# Substitutions in a minibinder for an Acidithiobacillus PAS fold-4 protein

The target is a PAS fold-4 domain-containing protein from Acidithiobacillus: MWKYIFTKHTQQQFPLGEQLYALLEVFPDAFFFKDGAGRWQIINEPAKRLFHLEGIPWKGKTDMELAEVHPDFREIHEACIADDEKAWQAKQLIVVEEKMVREDGHQATYETRKLPLFNGNGEALRQIEWVGFTMQRSSCVPNRS

The starting minibinder is: MIRAYFDENENLVIKFNPDEKGESGEEKTITLDLKDPKIANASDEEIEKIIEEKVPESSREQRRFLIKLVKILVAIFAQ

Predicted complex (target, then binder):
């Protein structure tokens, strides 16, 4: 883990990417940070695995654009657009269940938390999303509820 | 319920009700300057103390969530 000791200078900025990636390396859930236009800015390795993003140029794309370059995940991206809109309208943390039916017929249920952030003018600034905080370890059997 | 925004001074404002059901408590407010070195360089334990001092009725699970949120936002916005 990168040490925050590089940020002890009050007037110095540490390269944000390295600090963020170090923090996100130990983050157990798939993490997504989107801007106010819905463009994917920052994700972690669990997110890359969840969406099978190896070889996919995800950075800066919206879910609609990702659906075009990664058509196997089109329906998931379309659902994300709808759920992101629910978060923007709620203006607070929401929790949605996202169900994925795999090709082998197994169902995996994930809890996705979406936190919309606004600036002082009330404008959409960012949306932070993370998947399966308590459920990422689950396979396809919904045994808690 | 948790909501978060940046105020006019770019301070992070987090509002949440420590009573998960929302029946007995009022919404509490935590305001943090993410550029303040005391926040930007804070350990998990230091952030937890700040939350606990401001909202002693918060649960451990709520504090763990808020710690993660604050540290992510520091990493994104404290430059």
């Amino acid at each position: 883990m990168w040490k925050y000791i590089f940020t002890k200078h009050t007037q110095q900025q540490f390269p944000l990417g390295e600090q963020l990636y170090a923090l996100l390396e130990v983050f157990p859930d798939a993490f997504f940070f989107k801007d106010g236009a819905g463009r994917w800015q920052i994700i972690n390795e669990p997110a890359k695995r969840l969406f099978h993003l190896e070889g996919i140029p995800w950075k800066g794309k919206t879910d609609m654009e990702l659906a075009e370059v990664h058509p196997d995940f089109r329906e998931i991206h379309e659902a994300c657009i709808a759920d992101d809109e629910k978060a923007w309208q709620a203006k607070q943390l929401i929790v949605v269940e996202e169900k994925m039916v795999r090709e082998d017929g197994h169902q995996a249920t994930y809890e996705t938390r979406k936190l919309p952030l606004f600036n002082g003018n009330g404008e959409a600034l960012r949306q932070i999303e993370w998947v399966g905080f308590t459920m990422q370890r689950s396979s396809c059997v919904p045994n808690r509820s | 319920m948790i909501r978060a925004y940046f105020d006019e001074n770019e301070n992070l404002v987090i509002k949440f009700n420590p009573d998960e059901k929302g029946e007995s408590g009022e919404e509490k407010t935590i305001t943090l300057d993410l550029k303040d070195p005391k926040i930007a360089n804070a350990s998990d334990e230091e952030i937890e103390k700040i939350i606990e001092e401001k909202v002693p009725e918060s649960s451990r699970e709520q504090r763990r969530f808020l710690i993660k949120l604050v540290k992510i936002l520091v990493a994104i916005f404290a430059q």

All structures and binding outcomes here are computed predictions, not experimental measurements.

1. What do the binder substitutions F6W and N41S do? F6, on the first strand, lies against target L125 and forms backbone hydrogen bonds with target F118 and G120, while N41 makes no consistent contact. Predicted affinity falls, and the starting design stays. No reliable pose emerges, so crowding by the larger tryptophan is only a possibility.

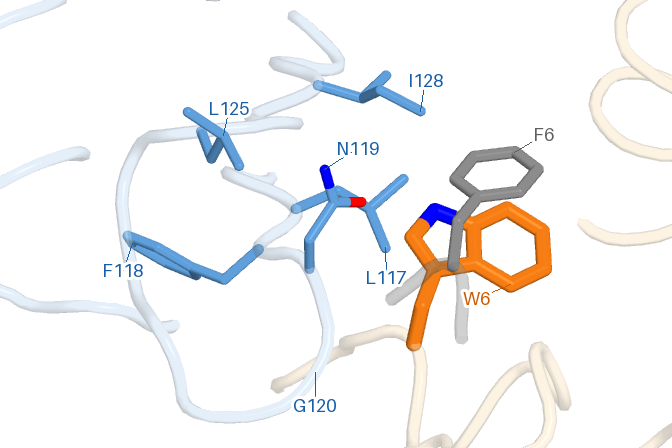
F6W near target F118, G120 and L125, with the old side chain gray, the new one orange and target residues blue. Here and below, any dashes link polar atoms that lie close in one sampled model; some don't hold up in repeat predictions, and the text doesn't count them.

2. How does D7L with Q79V fare, given that strand residue D7 grazes target G120 and terminal Q79 has no regular partner? The mutant is expected to be a much weaker binder and is dropped. Its placement is too uncertain for contacts to explain why.

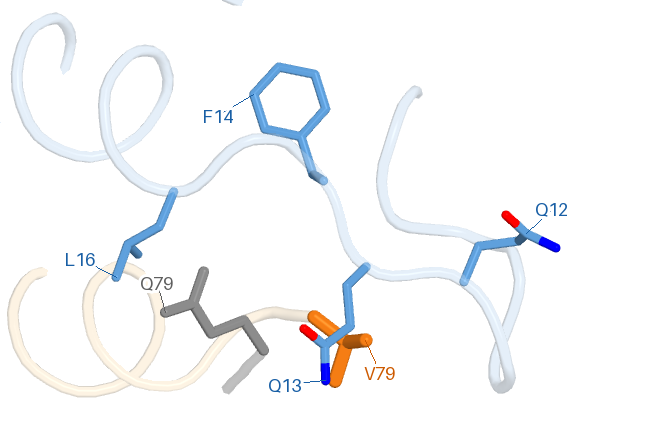
Q79V laid onto the earlier design's pose, near target Q13, F14 and L16.

3. Binder K68, on the third helix, rests against target F27. What follows from K68F? Predicted affinity rises, making this the best design so far. The binder shifts, and its A4 loosens from target L115, but F68 reaches both target F27 and F31. A phenyl ring probably suits this aromatic patch better than a charged lysine.

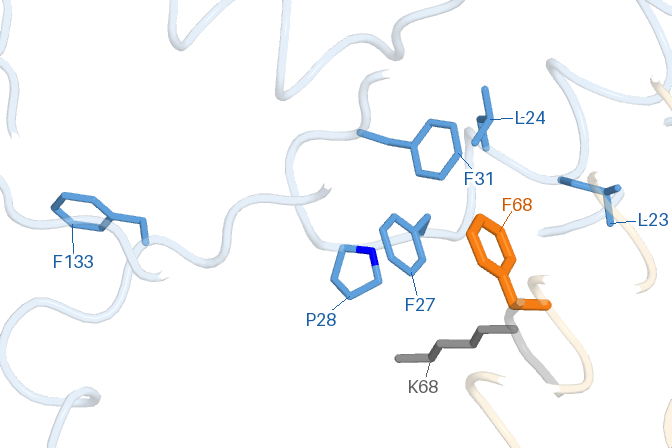
K68F beside target L23, L24, F27 and F31.

4. What about A4Q with F68W, where A4 brushes target L115 through F118 and F68 meets target F27 and F31? This mutant is far inferior by the score and is discarded. It has no dependable pose. Polar glutamine may suit the hydrophobic strand surface poorly, or tryptophan may be too bulky.

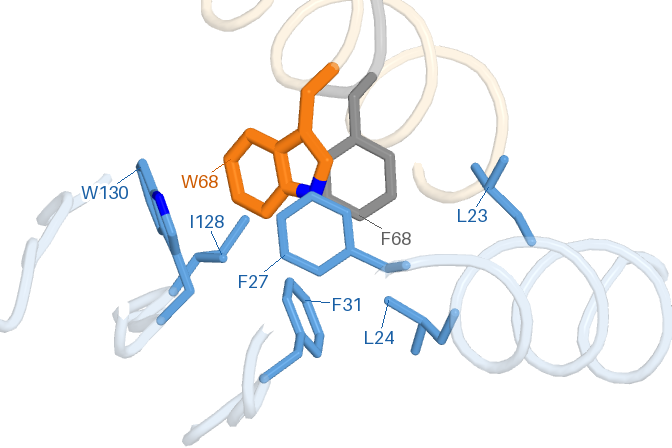
F68W among target F27, F31, I128 and W130.

5. Binder L69, on the third helix, presses against target L115. What does L69D do? Predicted affinity falls sharply, so leucine stays. The mutant cannot be placed reliably, but a likely cause is the cost of burying a negative charge against a hydrophobic surface.

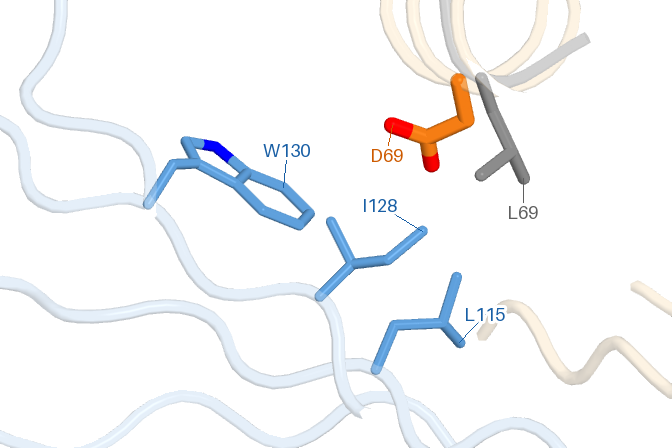
L69D laid onto the earlier design's pose, near target L115, I128 and W130.

6. How do I2L and E52K compare with the best design so far? Strand residue I2 contacts target L93 and hydrogen-bonds to its backbone, while E52, on the second helix, is off the interface. The mutant is expected to be a stronger binder, and both substitutions are kept. In a shifted pose, L2 retains those interactions and adds target L115. Leucine's shape may fit better, though neither substitution is tested alone.

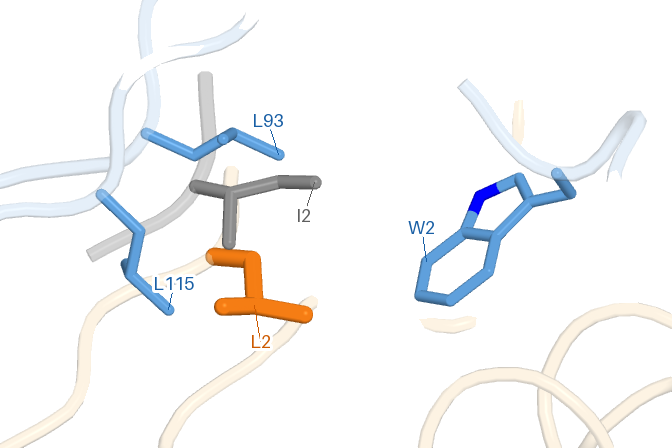
I2L with target W2, L93 and L115.

7. On the third helix, L73 lightly touches target L117 and I128, and A75 sits against target L20. What comes of L73A with A75E? Predicted affinity falls steeply, and neither is retained. A73 loses contact, and E75 only skims target L16 and L20. As the pose moves, binder F68 gains target L24, but binder Y5 leaves target F118 and binder I72 leaves target L23 and L24. Lost hydrophobic bulk and a charge beside leucines could both contribute.

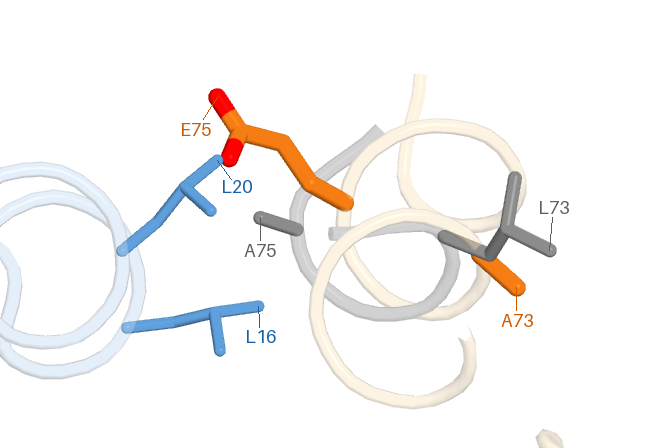
L73A and A75E near target L16 and L20, with the old binder laid onto the new pose.

8. Do E45Q and E61R matter, when neither helical glutamate consistently touches the target? Predicted affinity is essentially unchanged, and the pair is not adopted. The pose shifts, but neither new side chain finds a lasting partner, which may explain the indifference to charge.

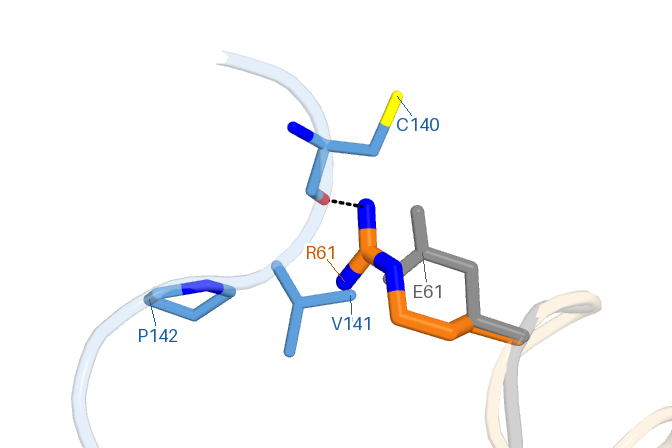
E61R near target C140, V141 and P142, with the old binder laid onto the new pose.

9. What is the effect of Q62F, at a third-helix position with no regular target contact? The mutant is about level by the score, so glutamine remains. F62 also finds no partner, suggesting that an aromatic ring needs a surface within reach to help.

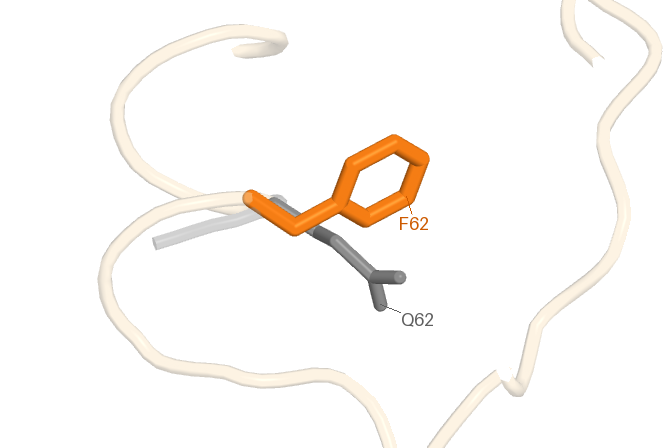
Q62F with the old binder laid onto the new pose and no target residue close enough to draw.

10. Binder F6 bonds to the backbone of target F118 and G120 and leans on target L125, while binder L73 grazes target L117 and I128. How does F6I with L73V perform? It is expected to be a much weaker binder and is set aside. I6 keeps the backbone bonds but loses target L125, and V73 brushes only target I128. The shifted binder's I72 and I76 also lose target L24 and I42, respectively. The smaller side chains may leave the interface underfilled.

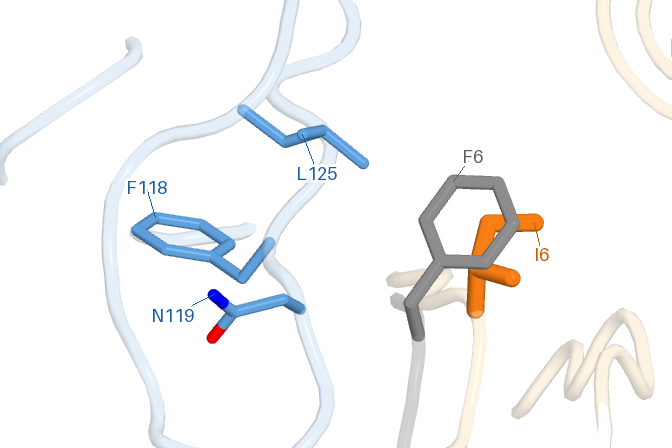
F6I beside target F118, N119 and L125.

11. What happens with E8K and F65L, where loop residue E8 skims target G120 and helix residue F65 lies on target W130? This mutant is superior by the score and becomes the best design so far. K8 settles against target G120 and L65 keeps target W130, although binder F77 loses target L125 as the pose adjusts. Closer loop contact or an easier fit for leucine could be responsible.

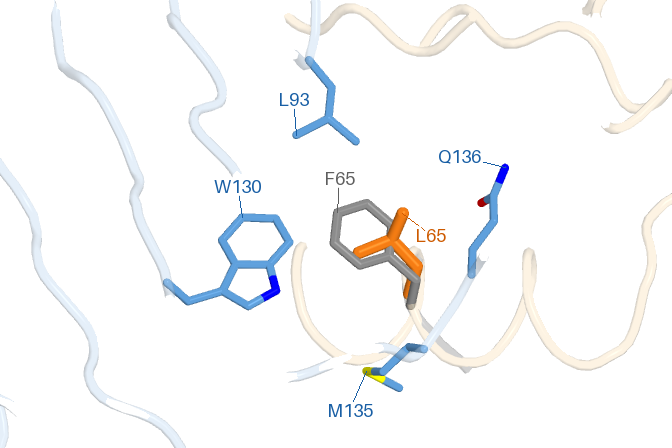
F65L near target L93, W130 and M135, with the old binder laid onto the new pose.

12. Binder L65 meets target W130, and binder F68 meets target F27 and F31. What do L65F and F68G bring? Predicted affinity falls a long way, and both are rejected. F65 touches target W2 and W130, but G68 merely grazes the target's F6. Binder F77 regains target L125, while binder I72 and I76 lose target L23 and I42. Glycine removes the ring and may loosen the helix, though its effect is not isolated.

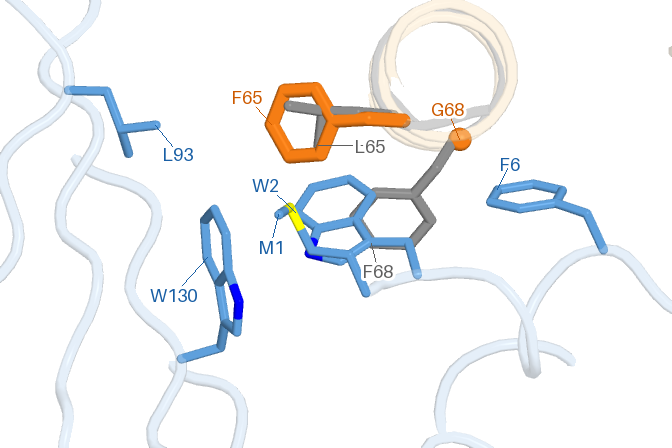
L65F and F68G near target W2, F6 and W130, with the old binder laid onto the new pose.

13. Binder L73 now sits firmly against target L117 and I128. Does L73I change anything? The two designs are comparable by the score, and leucine stays. I73 holds the same partners, and binder F77 gains target L125 and R126 in the shifted pose. A hydrophobic side chain of equal size apparently serves as well.

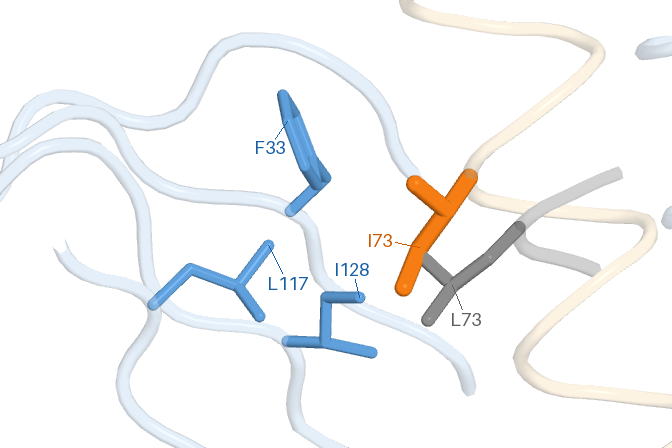
L73I with target F33, L117 and I128.

14. How does A4I with K8Q compare, given that A4 brushes target L115 through F118 and K8 rests on target G120? Predicted affinity holds about steady, so neither is carried forward. I4 nestles against target L115 and L117, and Q8 keeps target G120. Binder R3, F6 and L69 gain target K91, L117 and I128, respectively. These added contacts do not explain the flat result.

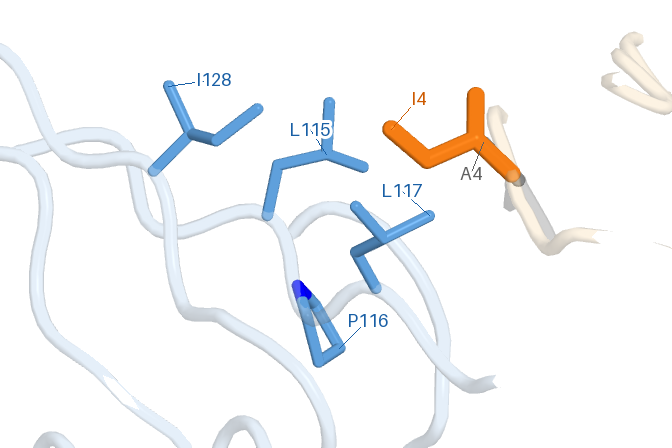
A4I beside target L115, P116, L117 and I128.

15. On the third helix, F68 contacts target F27 and F31, and F77 contacts target F33. What results from F68A with F77A? The mutant is far inferior by the score and is dropped. A68 touches target W2 instead, and A77 has no partner. Binder I72 loses target L23 and L24, and binder I76 loses target I42. Removing both rings probably unseats the helix.

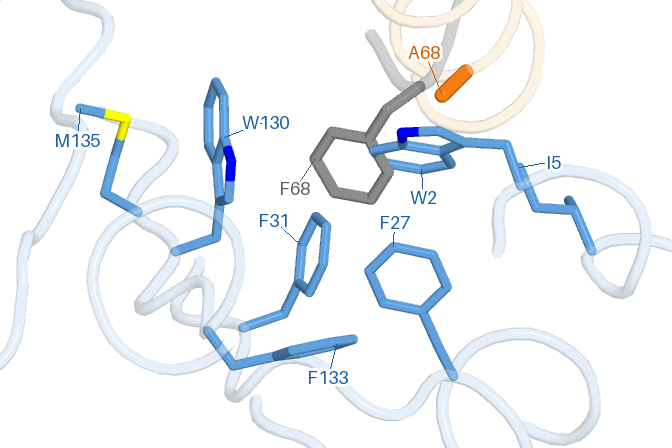
F68A among target W2, F27, F31 and W130.

16. What about F77Y with Q79V, where F77 lies on target F33 and Q79 is unengaged? Predicted affinity scarcely moves, and the best design so far stands. Y77 keeps target F33 and hydrogen-bonds to target R126, while V79 reaches target L16. The cost of taking water away from the hydroxyl may offset these gains.

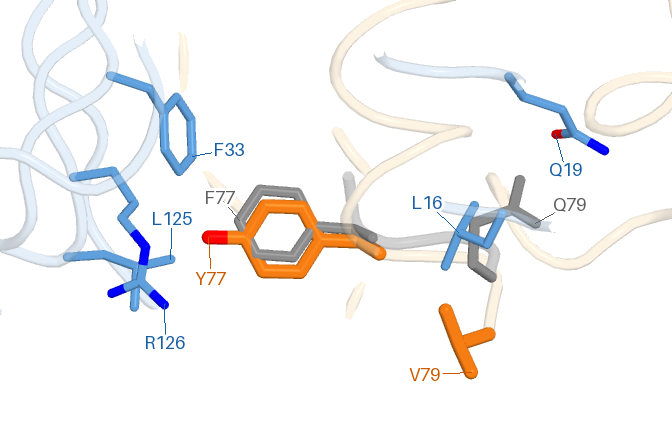
F77Y and Q79V near target L16, F33 and R126.

17. How does F68P fare, replacing the ring that meets target F27 and F31? The mutant is expected to be a far weaker binder, so phenylalanine stays. P68 makes no lasting contact, and binder M1 slips from target Q92. Proline forfeits the aromatic packing and, lacking a backbone amide hydrogen, probably disturbs the helix.

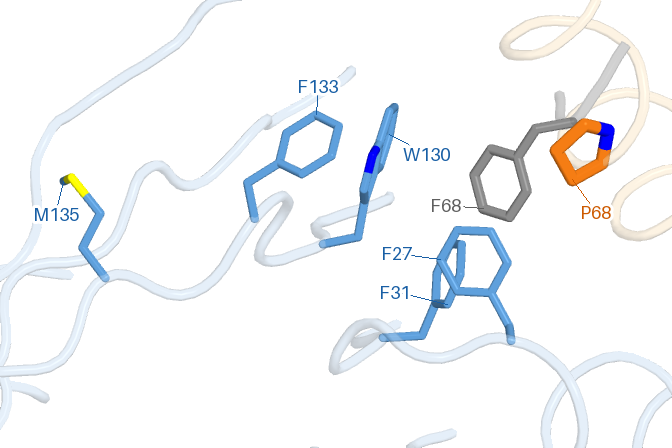
F68P with target F27, F31 and W130.

18. Binder Q62 has no regular partner, while binder F68 engages target F27 and F31. What do Q62H and F68Y do? Predicted affinity falls, and neither is kept. H62 remains unengaged, and Y68 holds target F27 but loses F31. Binder F77 gains target L117, while binder I72 loses target L23. The hydroxyl may suit this nonpolar patch poorly, though a role for histidine is not excluded.

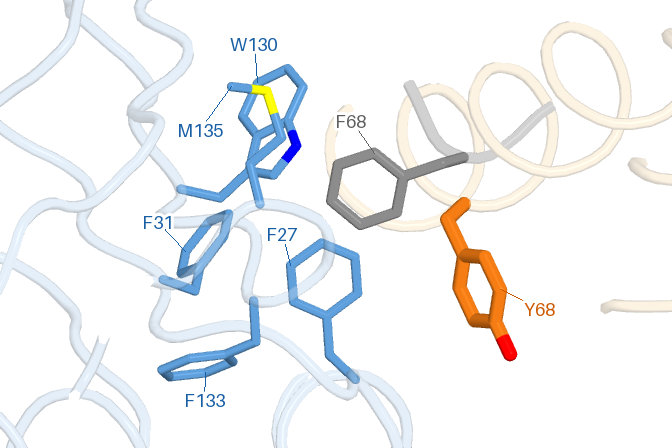
F68Y beside target F27, F31 and W130.

The best design overall is mutant 11, which carries I2L, E8K, E52K, F65L and K68F. It has a confidently modelled interface and is expected to be a much stronger binder than the start. Its sequence is: MLRAYFDKNENLVIKFNPDEKGESGEEKTITLDLKDPKIANASDEEIEKIIKEKVPESSREQRRLLIFLVKILVAIFAQ

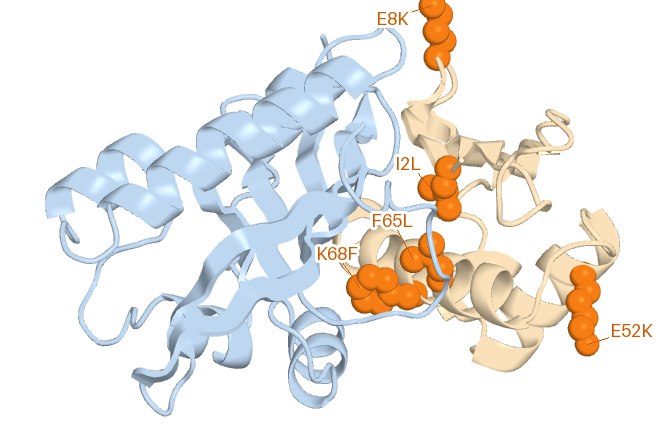
The final complex, with the target pale blue, the binder pale orange and side chains that differ from the start as orange spheres.

The predictions favor a binder that pairs its first strand with the target's backbone and lays a hydrophobic helix alongside. On the strand, they favor leucine at 2, against target L93 and L115, and phenylalanine at 6, against target L125. L2, K8, K52 and L65 all enter the binder in paired substitutions, so their individual value is unresolved.

On the third helix, the clearest preferences are phenylalanine at 68, spanning target F27 and F31, and leucine over aspartate at 69, against target L115 and W130. The favored face also has I72 on target L23 and L24, small A75 on target L20, and I76 on target L20, F33 and I42. Position 73 accepts leucine or isoleucine, and 77 appears to accept phenylalanine or tyrosine.

The predictions argue against proline at 68 and negative charge at 69. With less certainty, because the substitutions come in pairs, they also disfavor glutamate at 75, larger rings at 6 or 68, and smaller side chains at 6, 68, 73 or 77.